A tryptophan flanked by arginines was the most distinctive residue of the site on the target, a Spy/CpxP family protein refolding chaperone from Hyphomicrobiales. A helical minibinder of 72 residues was modelled against this surface, and a script made mutations in the working design, the best one found so far. All structures and outcomes were computed, so each gain or loss in binding was a prediction and none was measured.

Target sequence: MTRRFPAAAILSFALLAGAHADAQTAQTTAAGGRGARMIERLCGAMKPAQAWGRYAERLTDRLNLDQKQKDLLRAWQEARVKAREDSRTAQCSPKPDLATFKGRLDWRQKRLEAQLASFKATRAPLEAFYAGLSDQQKASWDAFRERRGDRRRYRRGD

Starting binder: MASKEEIEDFLFEIKDLDPREQIRRFYNYLIENGVPYADEIAEELEEVADVMSSEQVLLYAIELVEKYLGGE

Here is the predicted structure of the unmutated complex.
Amino acid sequence: MTRRFPAAAILSFALLAGAHADAQTAQTTAAGGRGARMIERLCGAMKPAQAWGRYAERLTDRLNLDQKQKDLLRAWQEARVKAREDSRTAQCSPKPDLATFKGRLDWRQKRLEAQLASFKATRAPLEAFYAGLSDQQKASWDAFRERRGDRRRYRRGD
Amino acid sequence: MASKEEIEDFLFEIKDLDPREQIRRFYNYLIENGVPYADEIAEELEEVADVMSSEQVLLYAIELVEKYLGGE
């Protein structure tokens, strides 16, 4: 793992800097189109309900959830979907001005505030869902979320 | 090769990480499991890493998996 992630990080900083003269016309044209697509992704619908629905189905099957546990999972799923929509509304009225340094800082602050609000809104439903699991289901949940593999493999990337 | 379902489950597993670590872990997962287009997916995620929340990275990564692996 050598230049690909550093090159990708450089490309990310080029979006921040916006001042690479040699590529400015081509990158400004691409960044202009990429900038519009980025705002659309940040502020548009990303269909969280569909993704959470698929995940909920797989959790139900994997953990063999009973009906009460499925109701708790649904409550958590609904809280996550609602939190995403609330965050989108809060962050995107008005839409960010990511072309300026101040606009990027303002967006970073809004992003951190939205993440905290989402955590607060979804924590109790998640805790209720987990508390409703049997000991064996909790062990399965914990094992899935705790990767037993050597974390050093992440560091090398190869 | 990991299925799209296994990839999505992994993404949900790492959704609480800082976005840059989330992307790094996802890239390593794709490489370790022989998933094609890992470089392209990681590059697109890196371009927005500084502006997305972890939830947004999760949802965008799912879109990218569909884009590159969905056959559409």

## Candidate 1

I23->L + N28->Q changed the binder's second helix. I23 had no steady contact with the target, and N28 only grazed target R155.

The pair was favored by the calculation and became the working design. Neither new residue held a steady contact, but the pose shifted: binder K15 came to rest on target W76 and escaped the like charge of target R80, while binder Q56 settled against target M46 and R84. The benefit was probably indirect and could not be assigned to either mutation.

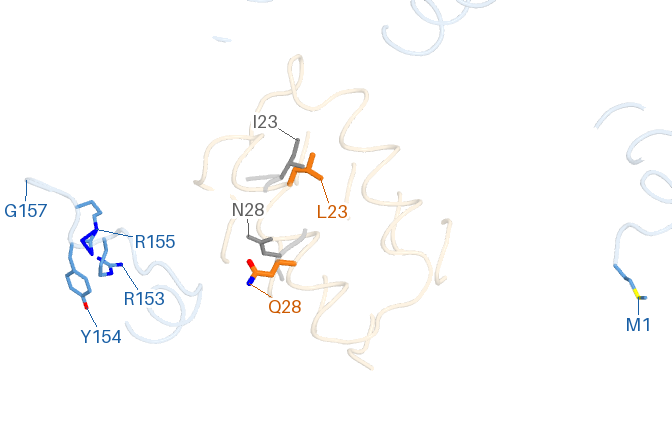
I23->L + N28->Q, with old side chains in gray, new ones in orange, and target residues including R153, Y154 and R155 in blue. Only one of the repeated predictions is pictured each time, with dashes for its possible hydrogen bonds; the text follows the consensus of the predictions, so the two can differ.

## Candidate 2

In D9->E + R25->I, the first-helix aspartate had formed salt bridges with target R58 and R62. The second-helix arginine had lain against target R148 and hydrogen-bonded to its backbone.

This was a far poorer predicted binder and was set aside. Binder E9 kept the salt bridges, but I25 found no steady partner, and in the shifted pose binder E55 lost its packing against target R84. Either the lost polar contact at position 25 or the longer acid at position 9 could have been responsible.

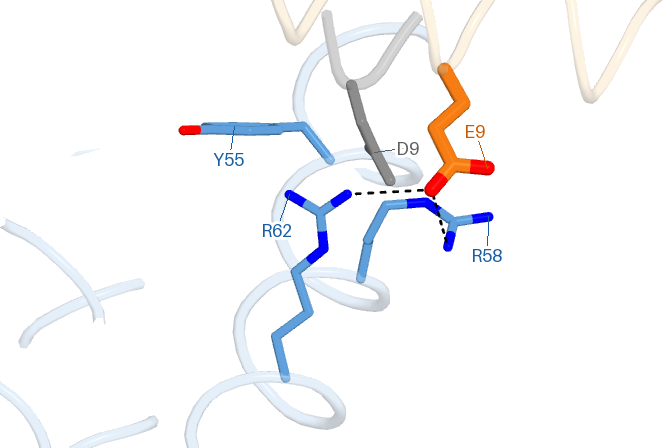
D9->E beside target Y55, R58 and R62.

## Candidate 3

F12->H replaced a first-helix phenylalanine that nestled among target A51, W52 and Y55.

The calculation strongly disfavored it, and F12 stayed. No reliable pose emerged, so new contacts could not be read. Histidine, smaller and more polar, probably made a poor match for this largely aromatic patch.

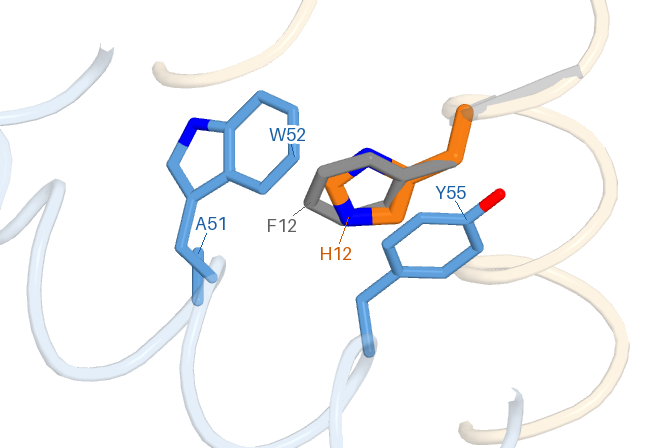
F12->H laid onto the working design's pose, with target A51, W52 and Y55.

## Candidate 4

E55->Q + Q56->L altered neighbors on the fourth helix. Binder E55 had a hydrogen bond to target W52, a salt bridge with R80 and packing against R84. Binder Q56 bonded to the backbone of target L42 and touched M46 and R84.

A far poorer predicted binder resulted, and it was dropped. It could not be placed with confidence. Glutamine lacks the charge for a salt bridge and a leucine side chain cannot hydrogen-bond, so either loss might have mattered.

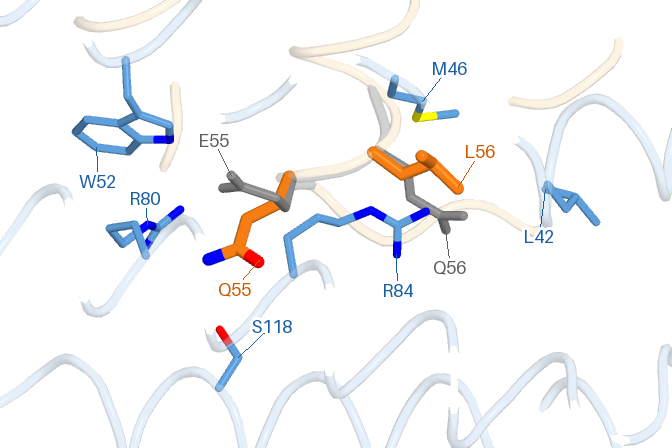
E55->Q + Q56->L laid onto the working design's pose, with target L42, M46, W52, R80 and R84.

## Candidate 5

E8->Q + V48->Y involved a first-helix glutamate that paired with target R54 and R58, and a third-helix valine that rested on target M38.

The combination was heavily disfavored by the calculation and was not kept. Its pose was uncertain. Neutralizing the acid may have weakened the attraction to the arginines, or tyrosine may have been too bulky for the valine's place.

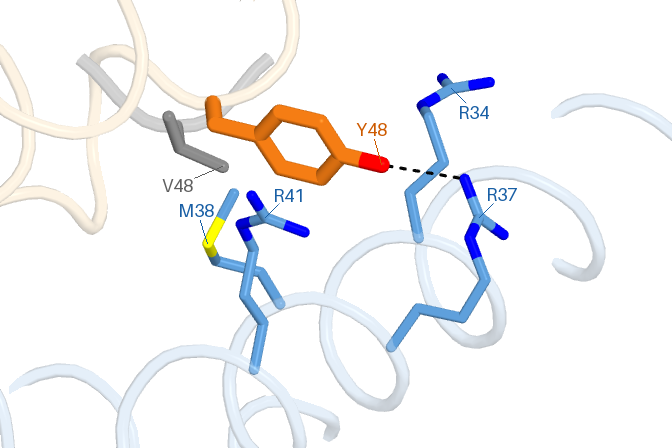
V48->Y with target R34, R37, M38 and R41.

## Candidate 6

E8->A + F12->Y lay wholly in the first helix, where E8 bridged to target R54 and R58 and F12 sat against target A51, W52 and Y55.

The candidate was a much poorer predicted binder, leaving the working design unchanged. No dependable complex was obtained. Alanine could not preserve the salt bridges, and the tyrosine hydroxyl may have been costly to bury, but the effects could not be separated.

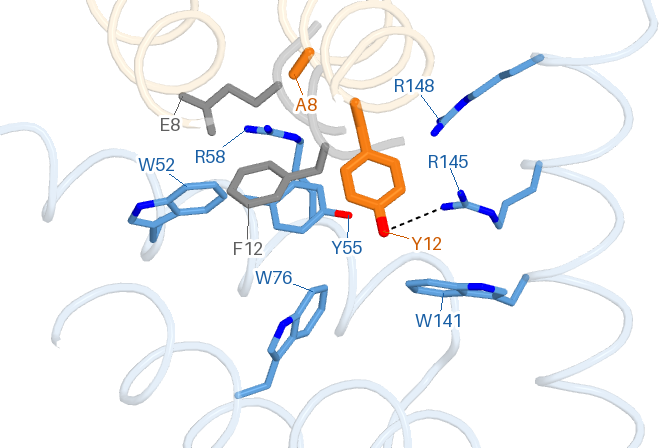
E8->A + F12->Y with target residues including W52, Y55 and R58.

## Candidate 7

R25->E reversed the charge of the second-helix residue that leaned on target R148 and bonded to its backbone.

The calculation favored the mutation, and it joined the working design. Binder E25 packed against target R152 and formed a salt bridge with it, while binder K15 no longer lay near the like charge of target R145. An acid plausibly suited this arginine-rich stretch better than another arginine, and offered a charge pairing that the earlier isoleucine could not.

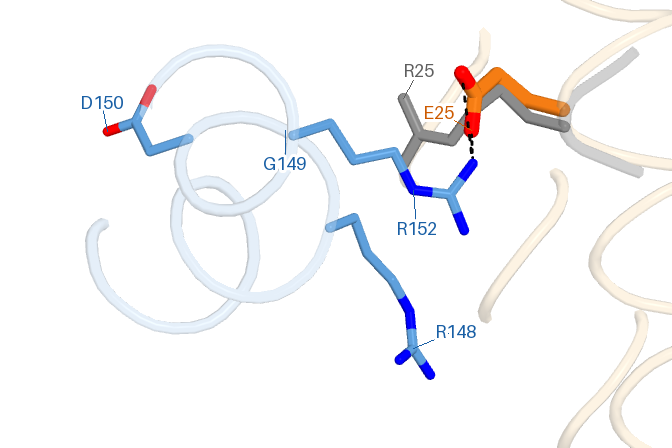
R25->E with target R148, G149, D150 and R152.

## Candidate 8

E55->W exchanged the fourth-helix glutamate that hydrogen-bonded to target W52 and paired with target R80.

It was strongly disfavored by the calculation, and E55 was retained. The variant had no trustworthy pose. A large neutral ring probably could not stand in for a carboxylate that both accepted a hydrogen bond and balanced a positive charge.

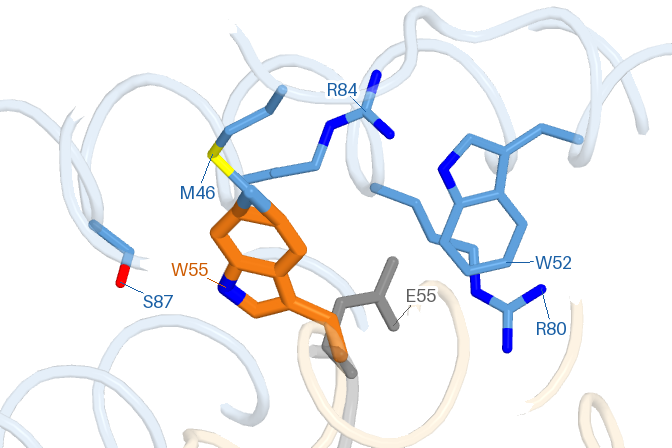
E55->W among target M46, W52, R80, R84 and S87.

## Candidate 9

V51->I enlarged a residue in the loop before the binder's fourth helix. The valine touched target L42 and W107 and made a backbone hydrogen bond to W107.

Small as the change was, it gave a far poorer predicted binder and was discarded. I51 kept the hydrogen bond and the L42 contact but packed against target M38 in place of W107. Binder S53 gained contact with target R111, whereas binder M52 lost target R41 and binder Q56 lost target M46 and R84. The extra carbon seemed to disturb the seating of the loop and its neighbors.

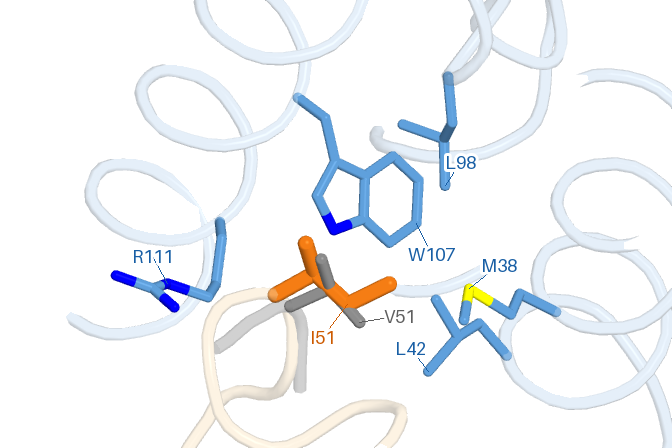
V51->I with target M38, L42, L98, W107 and R111.

## Candidate 10

F12->M put a flexible hydrophobic chain in place of the first-helix ring that met target A51, W52 and Y55.

The calculation disfavored it by a wide margin, so phenylalanine remained. The binder could not be positioned reliably. Taken with the histidine result, this suggested that the position needed a side chain both aromatic and nonpolar.

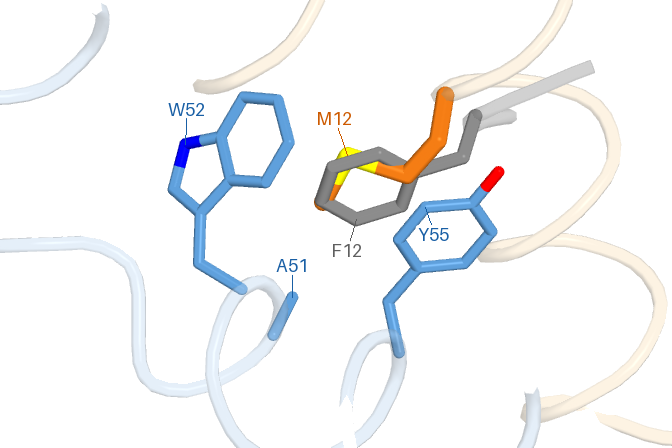
F12->M with target A51, W52 and Y55.

## Candidate 11

K15->F + Q56->E changed a loop lysine lying on target W52 and W76, and the fourth-helix glutamine that bonded to the backbone of target L42 and touched M46 and R84.

The result was a poorer predicted binder and was not carried forward. Binder F15 met target W76 and L126, and binder E56 gained a salt bridge with target R84 but lost the backbone bond. Elsewhere, binder E32 reached target R151 and binder M52 left target R41. A charged glutamate cannot donate a hydrogen bond to a backbone carbonyl, which may explain part of the cost.

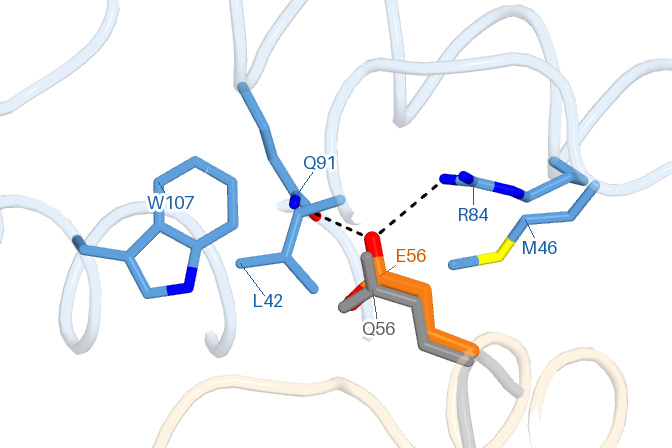
Q56->E with target L42, M46, R84, Q91 and W107.

## Candidate 12

Q28->E + Q56->E turned two binder amides into acids. Q28, on the second helix, had no steady partner, while Q56 held the backbone of target L42 and lay against M46 and R84.

The pair was disfavored by the calculation, and both glutamines stayed. Salt bridges formed from E28 to target R155 and from E56 to target R84, and binder V51 gained a backbone bond to target R111. Yet the bond to target L42 and the packing of binder M52 on target R41 vanished again. These recurring losses cast suspicion on Q56->E, although it was never tried alone.

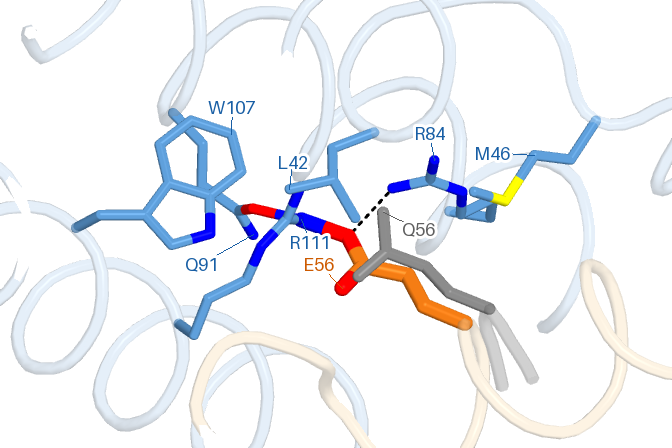
Q56->E with target residues including L42, M46, R84 and R111.

## Candidate 13

I62->Y affected a fourth-helix isoleucine that only brushed target A51 and R54.

This made a far poorer predicted binder, and the working design stood. No credible pose was found, and the slight original contacts did not explain the result. Tyrosine may have crowded the interface or the binder's own helices.

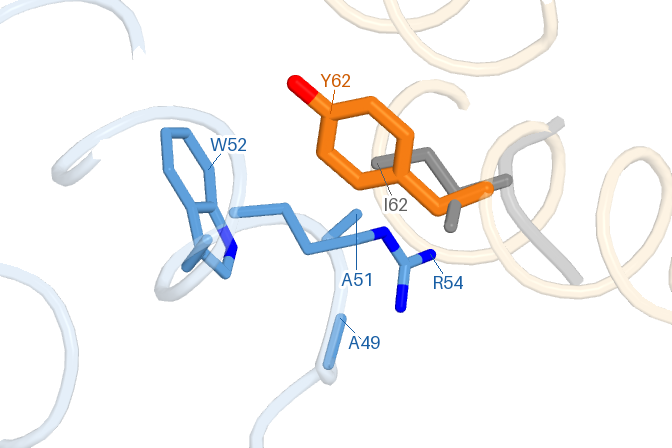
I62->Y near target A49, A51, W52 and R54.

## Candidate 14

E5->Y + E13->W replaced two first-helix acids with aromatic residues. In the working design, E5 rested on target R58, and E13 formed salt bridges with target R62 and R147.

The calculation strongly favored this candidate, which became the working design. Binder Y5 packed against target R58 and made a backbone hydrogen bond to it, and binder W13 lay against target R147, R148, G149 and Y154. As the pose shifted, binder D9 and F10 gained hydrogen bonds to target Y154, F10 through its backbone and with packing as well. Binder F12 left target A51 and W52, and binder V48 left target M38. Broad rings pack well against arginine, and the new cluster around Y154 probably outweighed the losses, though neither mutation was isolated.

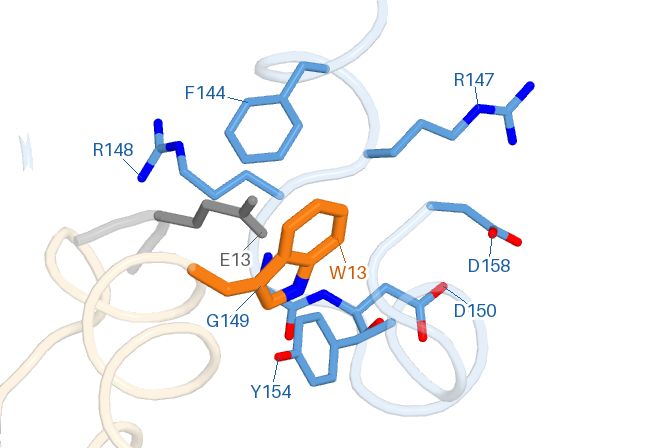
E13->W with target residues including R147, R148, G149 and Y154.

## Candidate 15

Y5->K + F10->I removed two rings from the first helix. Y5 had packing and a backbone bond with target R58, while F10 touched target R151 and Y154 and made a backbone bond to the latter.

A much poorer predicted binder emerged and was set aside. Binder K5 brought a positive charge close to target R58, and I10 kept only its packing on target Y154. New polar contacts appeared elsewhere, but salt bridges from binder D9 to target R62 and binder D16 to target R145 broke. Repulsion and thinner aromatic packing were both plausible causes.

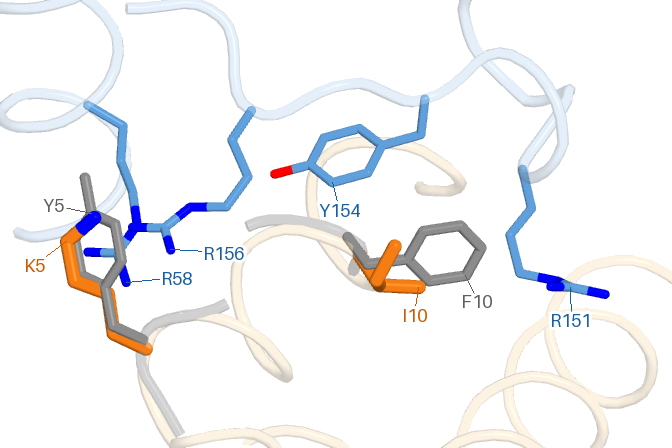
Y5->K + F10->I with target R58, R151, Y154 and R156.

## Candidate 16

E8->Y + F10->Y substituted the first-helix acid paired with target R54 and R58, and the ring lying against target R151 and Y154.

The pair was sharply disfavored by the calculation and was not adopted. Its placement was unresolved. Every candidate lacking E8 had fared similarly, which pointed to the lost salt bridges, but each also carried a second mutation.

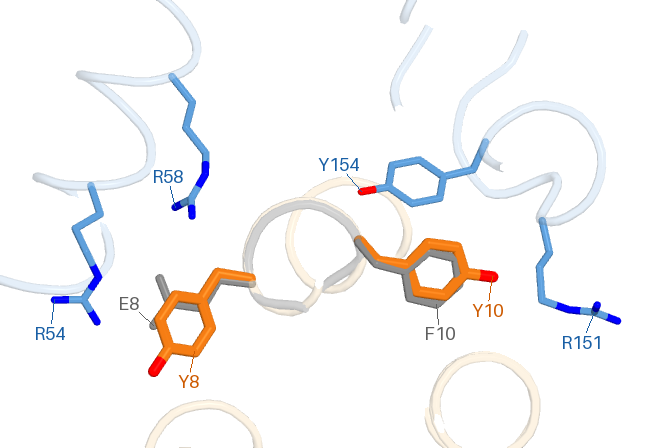
E8->Y + F10->Y laid onto the working design's pose, with target R54, R58, R151 and Y154.

## What the predictions favored

Candidate 14 was the best overall and a far better predicted binder than the start. It carried E5->Y + E13->W + I23->L + R25->E + N28->Q, and its interface was modelled with confidence.

Final binder: MASKYEIEDFLFWIKDLDPREQLREFYQYLIENGVPYADEIAEELEEVADVMSSEQVLLYAIELVEKYLGGE

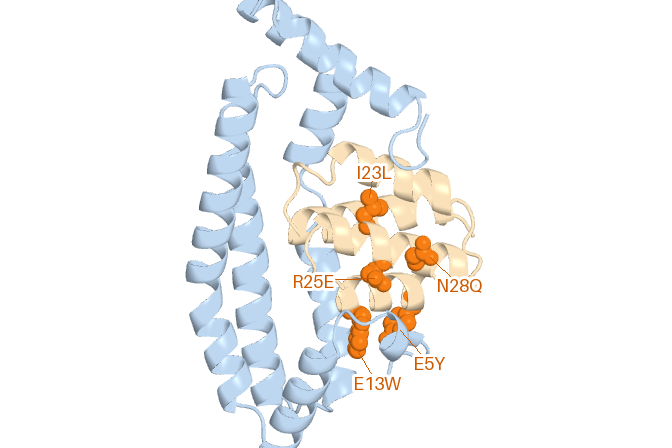
The whole final complex, with the target in pale blue, the binder in pale orange, and side chains that differ from the start as orange spheres.

The predictions favored a binder that met the target's arginines with both acids and rings. Among the acids, binder E8 and D9 engaged the target's R54, R58 and R62 cluster, and binder E25 ended up paired with target R151. Binder E55 bonded to target W52 and, in the final pose, bridged to R84. Among the rings, binder Y5 lay on target R58, binder F12 on target Y55 and R58, and binder F10 and W13 around target Y154. Near target L42, the preference was for a compact valine at binder position 51 and probably a hydrogen-bond donor, glutamine, at 56.

The calculation argued against histidine or methionine at binder position 12 and against the larger residues tried at 51, 55 and 62. Less certainly, because the mutations came in pairs, it argued against removing the acid at 8, altering the ring at 10, or placing a positive charge at 5. Even on so basic a surface, added salt bridges were not favored when they came with the loss of a backbone hydrogen bond and nearby packing.